# Variants of a nanobody against a glutaredoxin domain-containing protein

The target is a glutaredoxin domain-containing protein.

Target sequence: MKKVTVYSQPDCPPCTVVKAFLQEYKVEYEEKDIKKDKRARDELINKYQSYSTPTVVIGEEIVTGFDLEKLRKLLNL

Starting nanobody, numbered sequentially along the chain: QVQLVESGGGLVQAGGSLRLSCAASGFTFSGRTNGWYRQAPGKQRELVAAIFYDGTLYYADFVKGRFTISRGNAKNTVYLQMNSLSVEDTAVYYCATTEYWSILESNFQYWGQGTQVTVSS

Every structure and effect on binding here is a computed prediction, plausible but not measured.

1. The binder's Phe29 sits in CDR1, the first of its three variable loops, and has no lasting contact with the target. Does F29L leave predicted binding unchanged? Yes, it stays about the same. Leu29 does not engage the target either, so trading an aromatic ring for a smaller hydrophobic group probably matters little here. The starting sequence remains the working design.

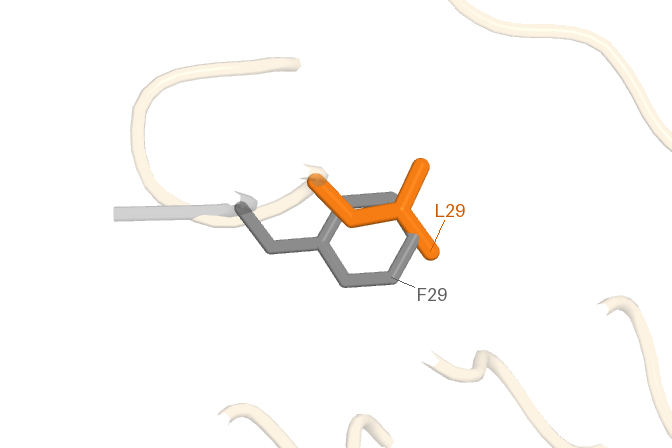
Close-up of F29L, with the old side chain gray and the new one orange; target residues are blue in these views, though none is near enough to appear here. The close-ups each come from a single predicted structure, whose polar contacts are dashed; only those that persist from model to model count as bonds in the text.

2. In the binder's CDR3, Trp101 rests against the target's Ile34, Arg41, Ile45, Tyr51 and Ser52, while its backbone hydrogen-bonds to Gln9 and Thr53. What would happen to binding if W101F were introduced? It is predicted to weaken. The variant cannot be placed on the target with confidence, so its contacts are unknown. A reasonable guess is that phenylalanine's single ring is a poor substitute for the broad indole of tryptophan. Trp101 stays.

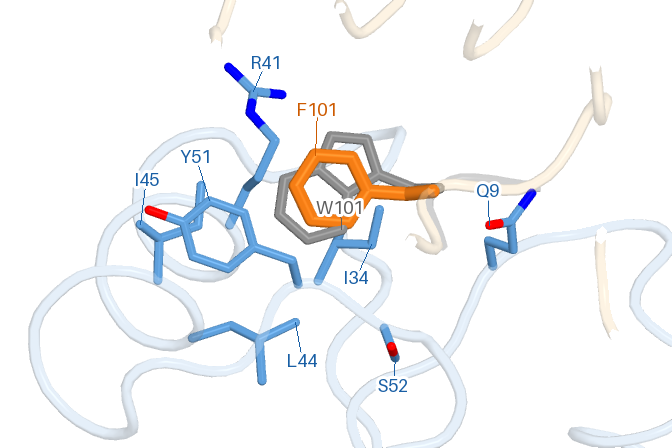
W101F among the target's Gln9, Ile34, Arg41, Leu44, Ile45, Tyr51 and Ser52.

3. Thr56, in the binder's CDR2, only grazes the target's Ile45 and Tyr51. Does T56I reduce how well the binder holds on? No, the modelled hold becomes firmer. Ile56 settles against the target's Arg41 and Ile45. Isoleucine keeps threonine's branched shape but has an ethyl group in place of the hydroxyl, which probably gives it the reach and the nonpolar surface to meet this target helix. Even a charged residue such as arginine offers a hydrocarbon stem to lean on. T56I enters the working design.

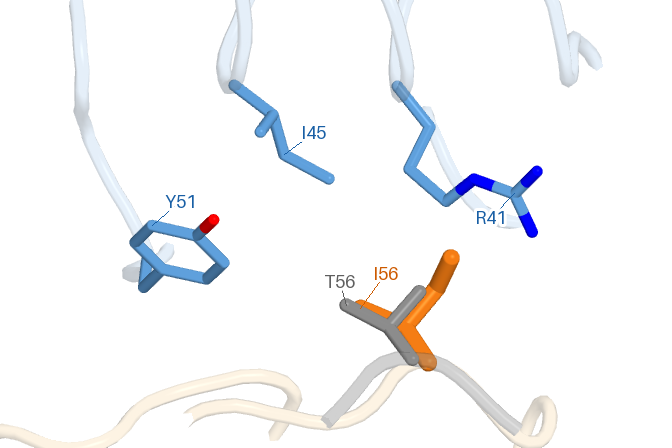
T56I beside the target's Arg41, Ile45 and Tyr51.

4. The binder's Ile56 now lies against the target's Arg41 and Ile45. Is I56W expected to increase affinity? No, a decrease is expected. Trp56 keeps those partners and also reaches the target's Tyr51, but the binder's Phe52 loses its own contact with that tyrosine. The bulky indole may be crowding a neighbor, so that a new contact comes at the price of an established one. The working design keeps Ile56.

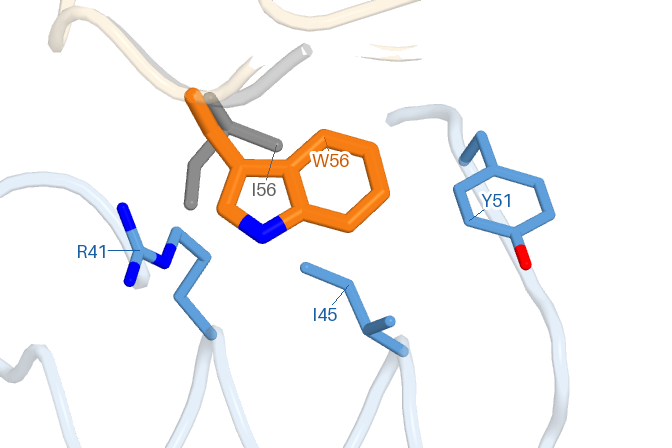
I56W with the target's Arg41, Ile45 and Tyr51.

5. Ser102, in the binder's CDR3, sits against the target's Ser52. Does S102H hurt or help binding? In the prediction it hurts badly. No reliable arrangement of the complex emerges, so contacts cannot tell us why. One possibility is that an imidazole ring does not fit where the binder's loop runs so close to the target's. Ser102 is retained.

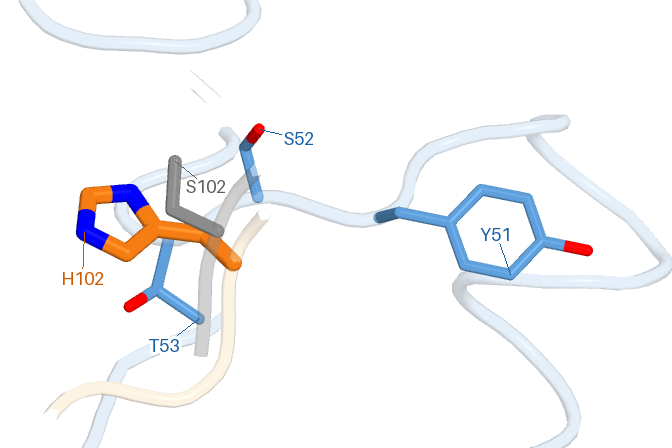
S102H near the target's Tyr51, Ser52 and Thr53.

6. Farther along the binder's CDR3, Asn107 makes only glancing contact with the target's Thr53. Does N107M leave binding unchanged? No, predicted binding goes up. Met107 lies against the target's Pro14, and the binder's Ser102 gains a hydrogen bond to the target's Ser52. A flexible, nonpolar methionine probably suits the proline ring better than a short polar amide does, and it may help the rest of the loop settle. N107M joins T56I in the working design.

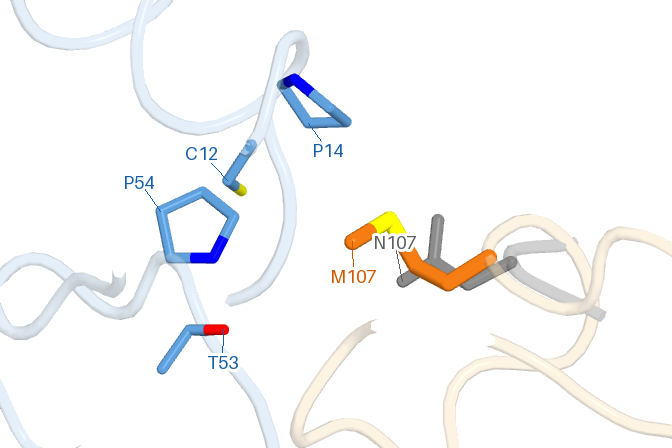
N107M with the target's Cys12, Pro14, Thr53 and Pro54.

7. The binder's Phe52, in CDR2, leans on the target's Tyr51. Suppose F52I were introduced: what would happen to binding? It would probably weaken, according to the prediction. Ile52 still meets that tyrosine, but the binder's Tyr100 loses contact with the target's Gln9. A flat aromatic ring may match the tyrosine better than a branched aliphatic group, with a small change in fit being felt as far away as CDR3. Phe52 stays.

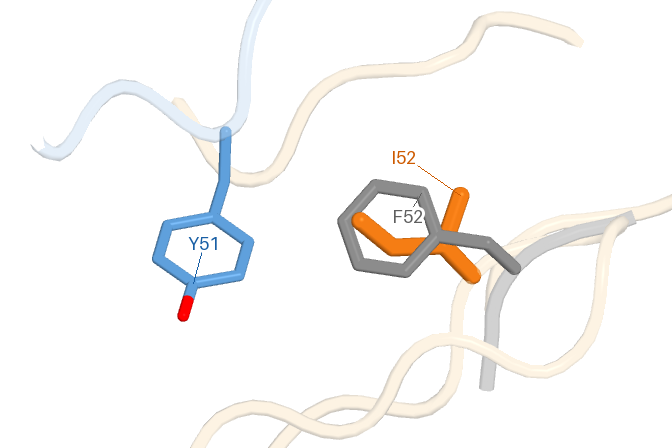
F52I next to the target's Tyr51.

8. In the working design, Ile56 touches the target's Arg41, Ile45 and now Tyr51 as well. Does I56T, a return to the starting residue, loosen the binder's hold? Yes, the computed hold is reduced. Thr56 merely brushes those same target residues. This mirrors trial 3 and suggests that the extra nonpolar surface at position 56 still matters with Met107 present. The working design keeps Ile56.

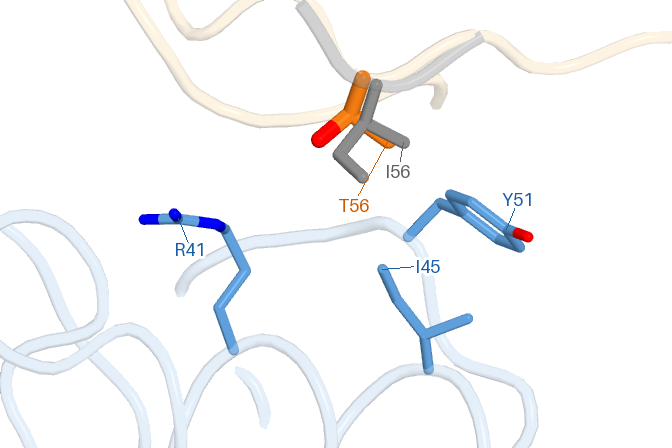
I56T alongside the target's Arg41, Ile45 and Tyr51.

9. With the binder's Ile56 still resting on the target's Arg41, Ile45 and Tyr51, is I56Y expected to increase affinity? Yes, an increase is expected. Tyr56 contacts the target's Ile45 and Tyr51 but no longer Arg41. Elsewhere, the binder's Tyr53 now touches and hydrogen-bonds to the target's Gln9, and the binder's Tyr100 reaches the target's Pro14. Size alone is an unlikely explanation, since tryptophan does worse than isoleucine in trial 4, albeit without Met107. A single ring may fill the space while leaving its neighbors room to sit well. Tyr56 is carried forward with Met107.

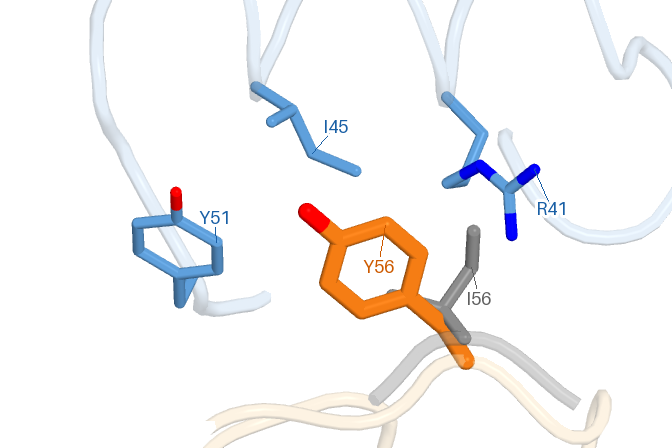
I56Y shown with the target's Arg41, Ile45 and Tyr51.

10. The binder's Trp101 remains nestled among the target's Ile34, Arg41, Ile45, Tyr51 and Ser52, with backbone hydrogen bonds to Gln9 and Thr53. Does W101Y leave the binder better or worse off? Its predicted binding is far worse. Tyr101 still touches the target's Ile34, Arg41 and Ile45, and even adds a hydrogen bond to Arg41. However, it gives up the target's Tyr51 and Ser52 and part of the hydrogen bonding to Thr53, while the binder's Tyr53 lets go of the target's Gln9. The phenol seems unable to fill this site as the indole does, and the new polar contact evidently does not compensate. Trp101 is kept.

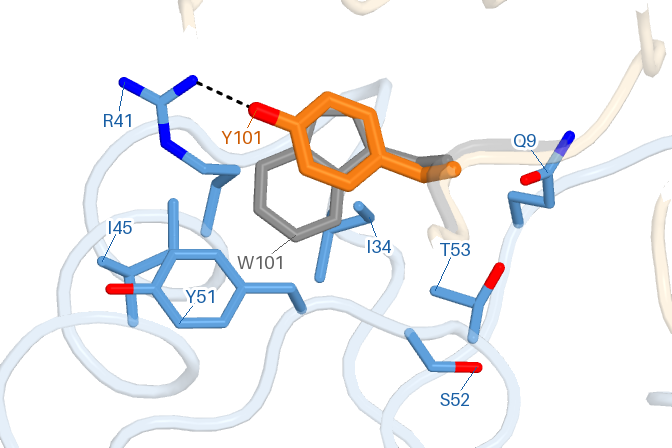
W101Y among the target's Gln9, Ile34, Arg41, Ile45, Tyr51, Ser52 and Thr53.

11. Tyr53, in the binder's CDR2, lies against the target's Gln9 and Lys35 and hydrogen-bonds to that glutamine. Does Y53D leave binding unchanged? No, computed binding goes down. Asp53 forms a salt bridge with the target's Lys35, but neither it nor the binder's Tyr100 packs against the target's Gln9. A charge pair near the protein surface must compete with water, and here it is probably worth less than the ring packing and hydrogen bond it replaces. Tyr53 stays.

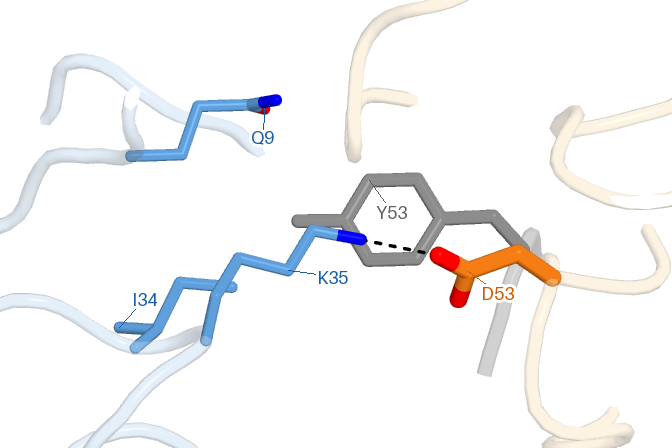
Y53D beside the target's Gln9, Ile34 and Lys35.

12. The binder's Phe52 still has the target's Tyr51 as its partner. What would happen if F52Y added a hydroxyl to its ring? Binding is predicted to weaken sharply. Tyr52 keeps the contact and adds a hydrogen bond to the backbone of the target's Tyr51. Meanwhile, the binder's Ile103 loses its backbone-to-backbone hydrogen bond with that same residue, and its backbone bonds to the target's Ser52 instead. The hydroxyl may be competing with CDR3 for a partner and pushing the loop out of register. The working design retains Phe52.

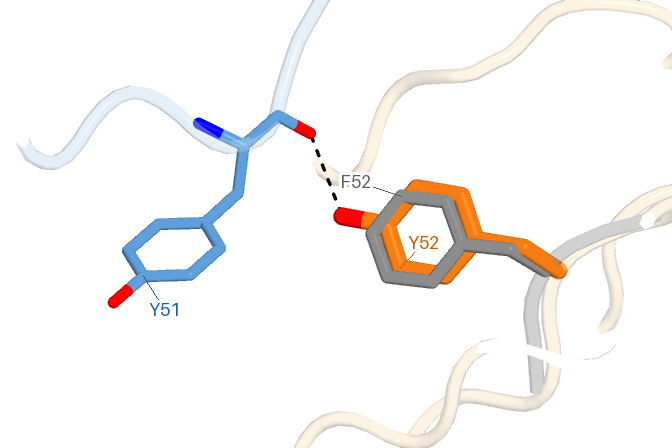
F52Y with the target's Tyr51.

13. The indole of the binder's Trp101 spans the target's Ile34, Arg41, Ile45, Tyr51 and Ser52, and its backbone is tied to Gln9 and Thr53. Does W101H reduce the binder's hold? Yes, the modelled hold is greatly reduced. The predicted complex is too uncertain for new contacts to be read from it. Histidine is smaller and more polar than tryptophan, so it probably makes a poor match for a site lined partly with isoleucines. The change is set aside.

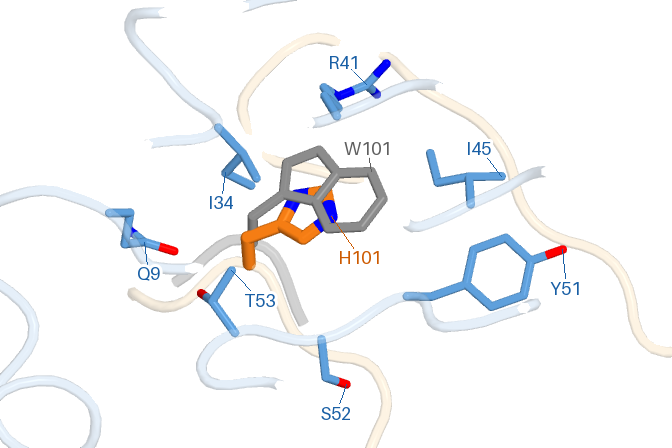
W101H with the target's Gln9, Ile34, Arg41, Ile45, Tyr51, Ser52 and Thr53.

14. The binder's Tyr53 offers both a hydrogen bond to the target's Gln9 and packing against Gln9 and Lys35. Is Y53Q expected to raise affinity? No, it is expected to lower it. Gln53 hardly reaches either target residue, and the binder's Tyr100 again loses contact with the target's Gln9. Glutamine can form hydrogen bonds, but it is flexible and has no broad face to pack with. Together with the aspartate result, this suggests that polarity alone is not enough here. Tyr53 remains.

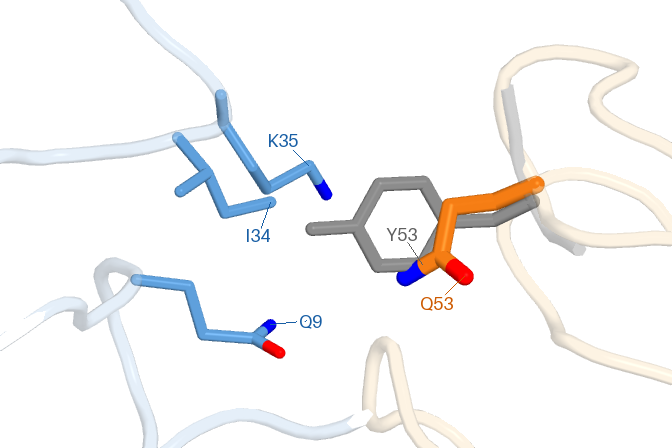
Y53Q near the target's Gln9, Ile34 and Lys35.

15. With Tyr56 and Met107 in the binder, Trp101 has the same target partners as in trial 2: Ile34, Arg41, Ile45, Tyr51 and Ser52, plus Gln9 and Thr53 through its backbone. Does W101F hurt or help in this setting? It hurts predicted binding a great deal. This time the contacts can be read, and Phe101 keeps all those partners while also packing against the target's Leu44 and Thr53. The binder's Tyr53 leaves the target's Gln9 and hydrogen-bonds to the backbone of the target's Ile34, and the binder's Met107 loses a contact with the target's Phe66. The contacts of Phe101 itself do not explain so large a drop, though seating the smaller ring may shift the binder at a cost elsewhere. Trp101 stays.

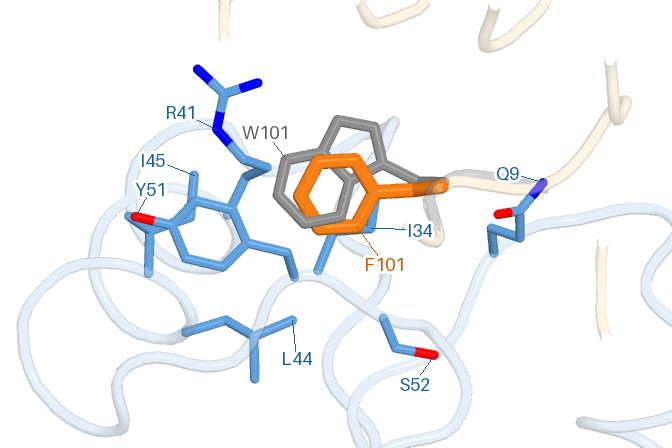
W101F shown with the target's Gln9, Ile34, Arg41, Leu44, Ile45, Tyr51 and Ser52.

16. Glu99, in the binder's CDR3, hydrogen-bonds to the target's Gln9 through its backbone. Does E99S leave binding unchanged? No, predicted binding goes up. Ser99 makes the same backbone bond, so the contacts offer no explanation. Removing a negative charge or easing the fit of the loop could contribute, but both ideas are speculation. E99S enters the working design.

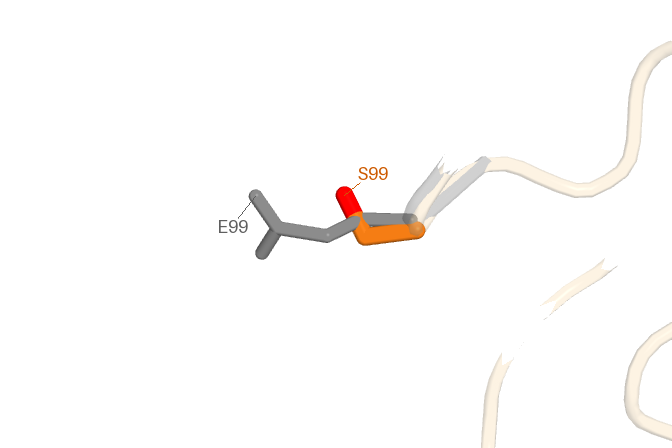
E99S, with no target residue close enough to be drawn.

The best design of the series carries T56Y/E99S/N107M, and its predicted binding is far better than that of the starting nanobody, with a confidently modelled interface.

Final sequence: QVQLVESGGGLVQAGGSLRLSCAASGFTFSGRTNGWYRQAPGKQRELVAAIFYDGYLYYADFVKGRFTISRGNAKNTVYLQMNSLSVEDTAVYYCATTSYWSILESMFQYWGQGTQVTVSS

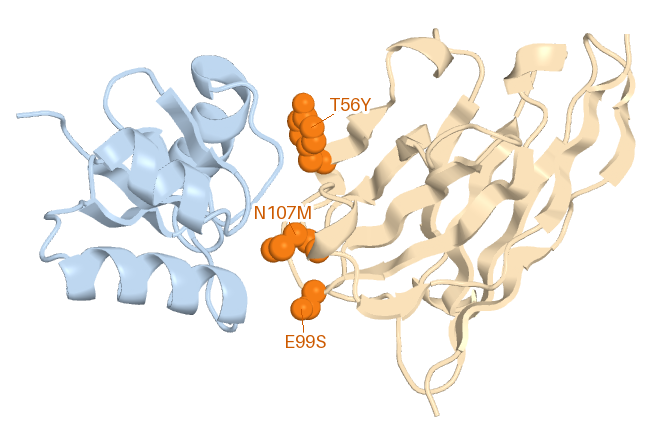
The whole final complex, with the target pale blue, the binder pale orange and the side chains that differ from the start as orange spheres.

The predictions favor a binder built around tryptophan at position 101. Its indole lies among the target's Ile34, the helix residues Arg41, Leu44 and Ile45, and the loop residues Tyr51 and Ser52, while its backbone bonds to the target's Gln9 and Thr53. Next to it, the binder's small Ser102 hydrogen-bonds to the target's Ser52, and the binder's Ile103 pairs backbone to backbone with the target's Tyr51. Nonpolar methionine is preferred to asparagine at binder position 107, where it meets the target's Pro14 and Phe66. Serine is preferred to glutamate at position 99, for reasons that remain unclear.

In CDR2, the predictions favor particular aromatic rings: phenylalanine at 52 against the target's Tyr51, tyrosine at 53 against its Gln9 and Lys35, and tyrosine at 56 against its Ile45 and Tyr51. The binder's Asp54 forms a salt bridge with the target's Arg41, and the binder's Tyr58, Tyr100 and Leu104 add further packing, although no trial tests alternatives at those positions.

The predictions argue against a smaller ring at binder position 101, histidine at 102, isoleucine or tyrosine at 52, aspartate or glutamine at 53, and either short threonine or bulky tryptophan at 56. A new hydrogen bond or salt bridge is no guarantee of better predicted binding when it displaces existing contacts. On this target, the favored designs add well-fitting nonpolar surface while leaving Trp101 and the backbone hydrogen bonds of CDR3 in place.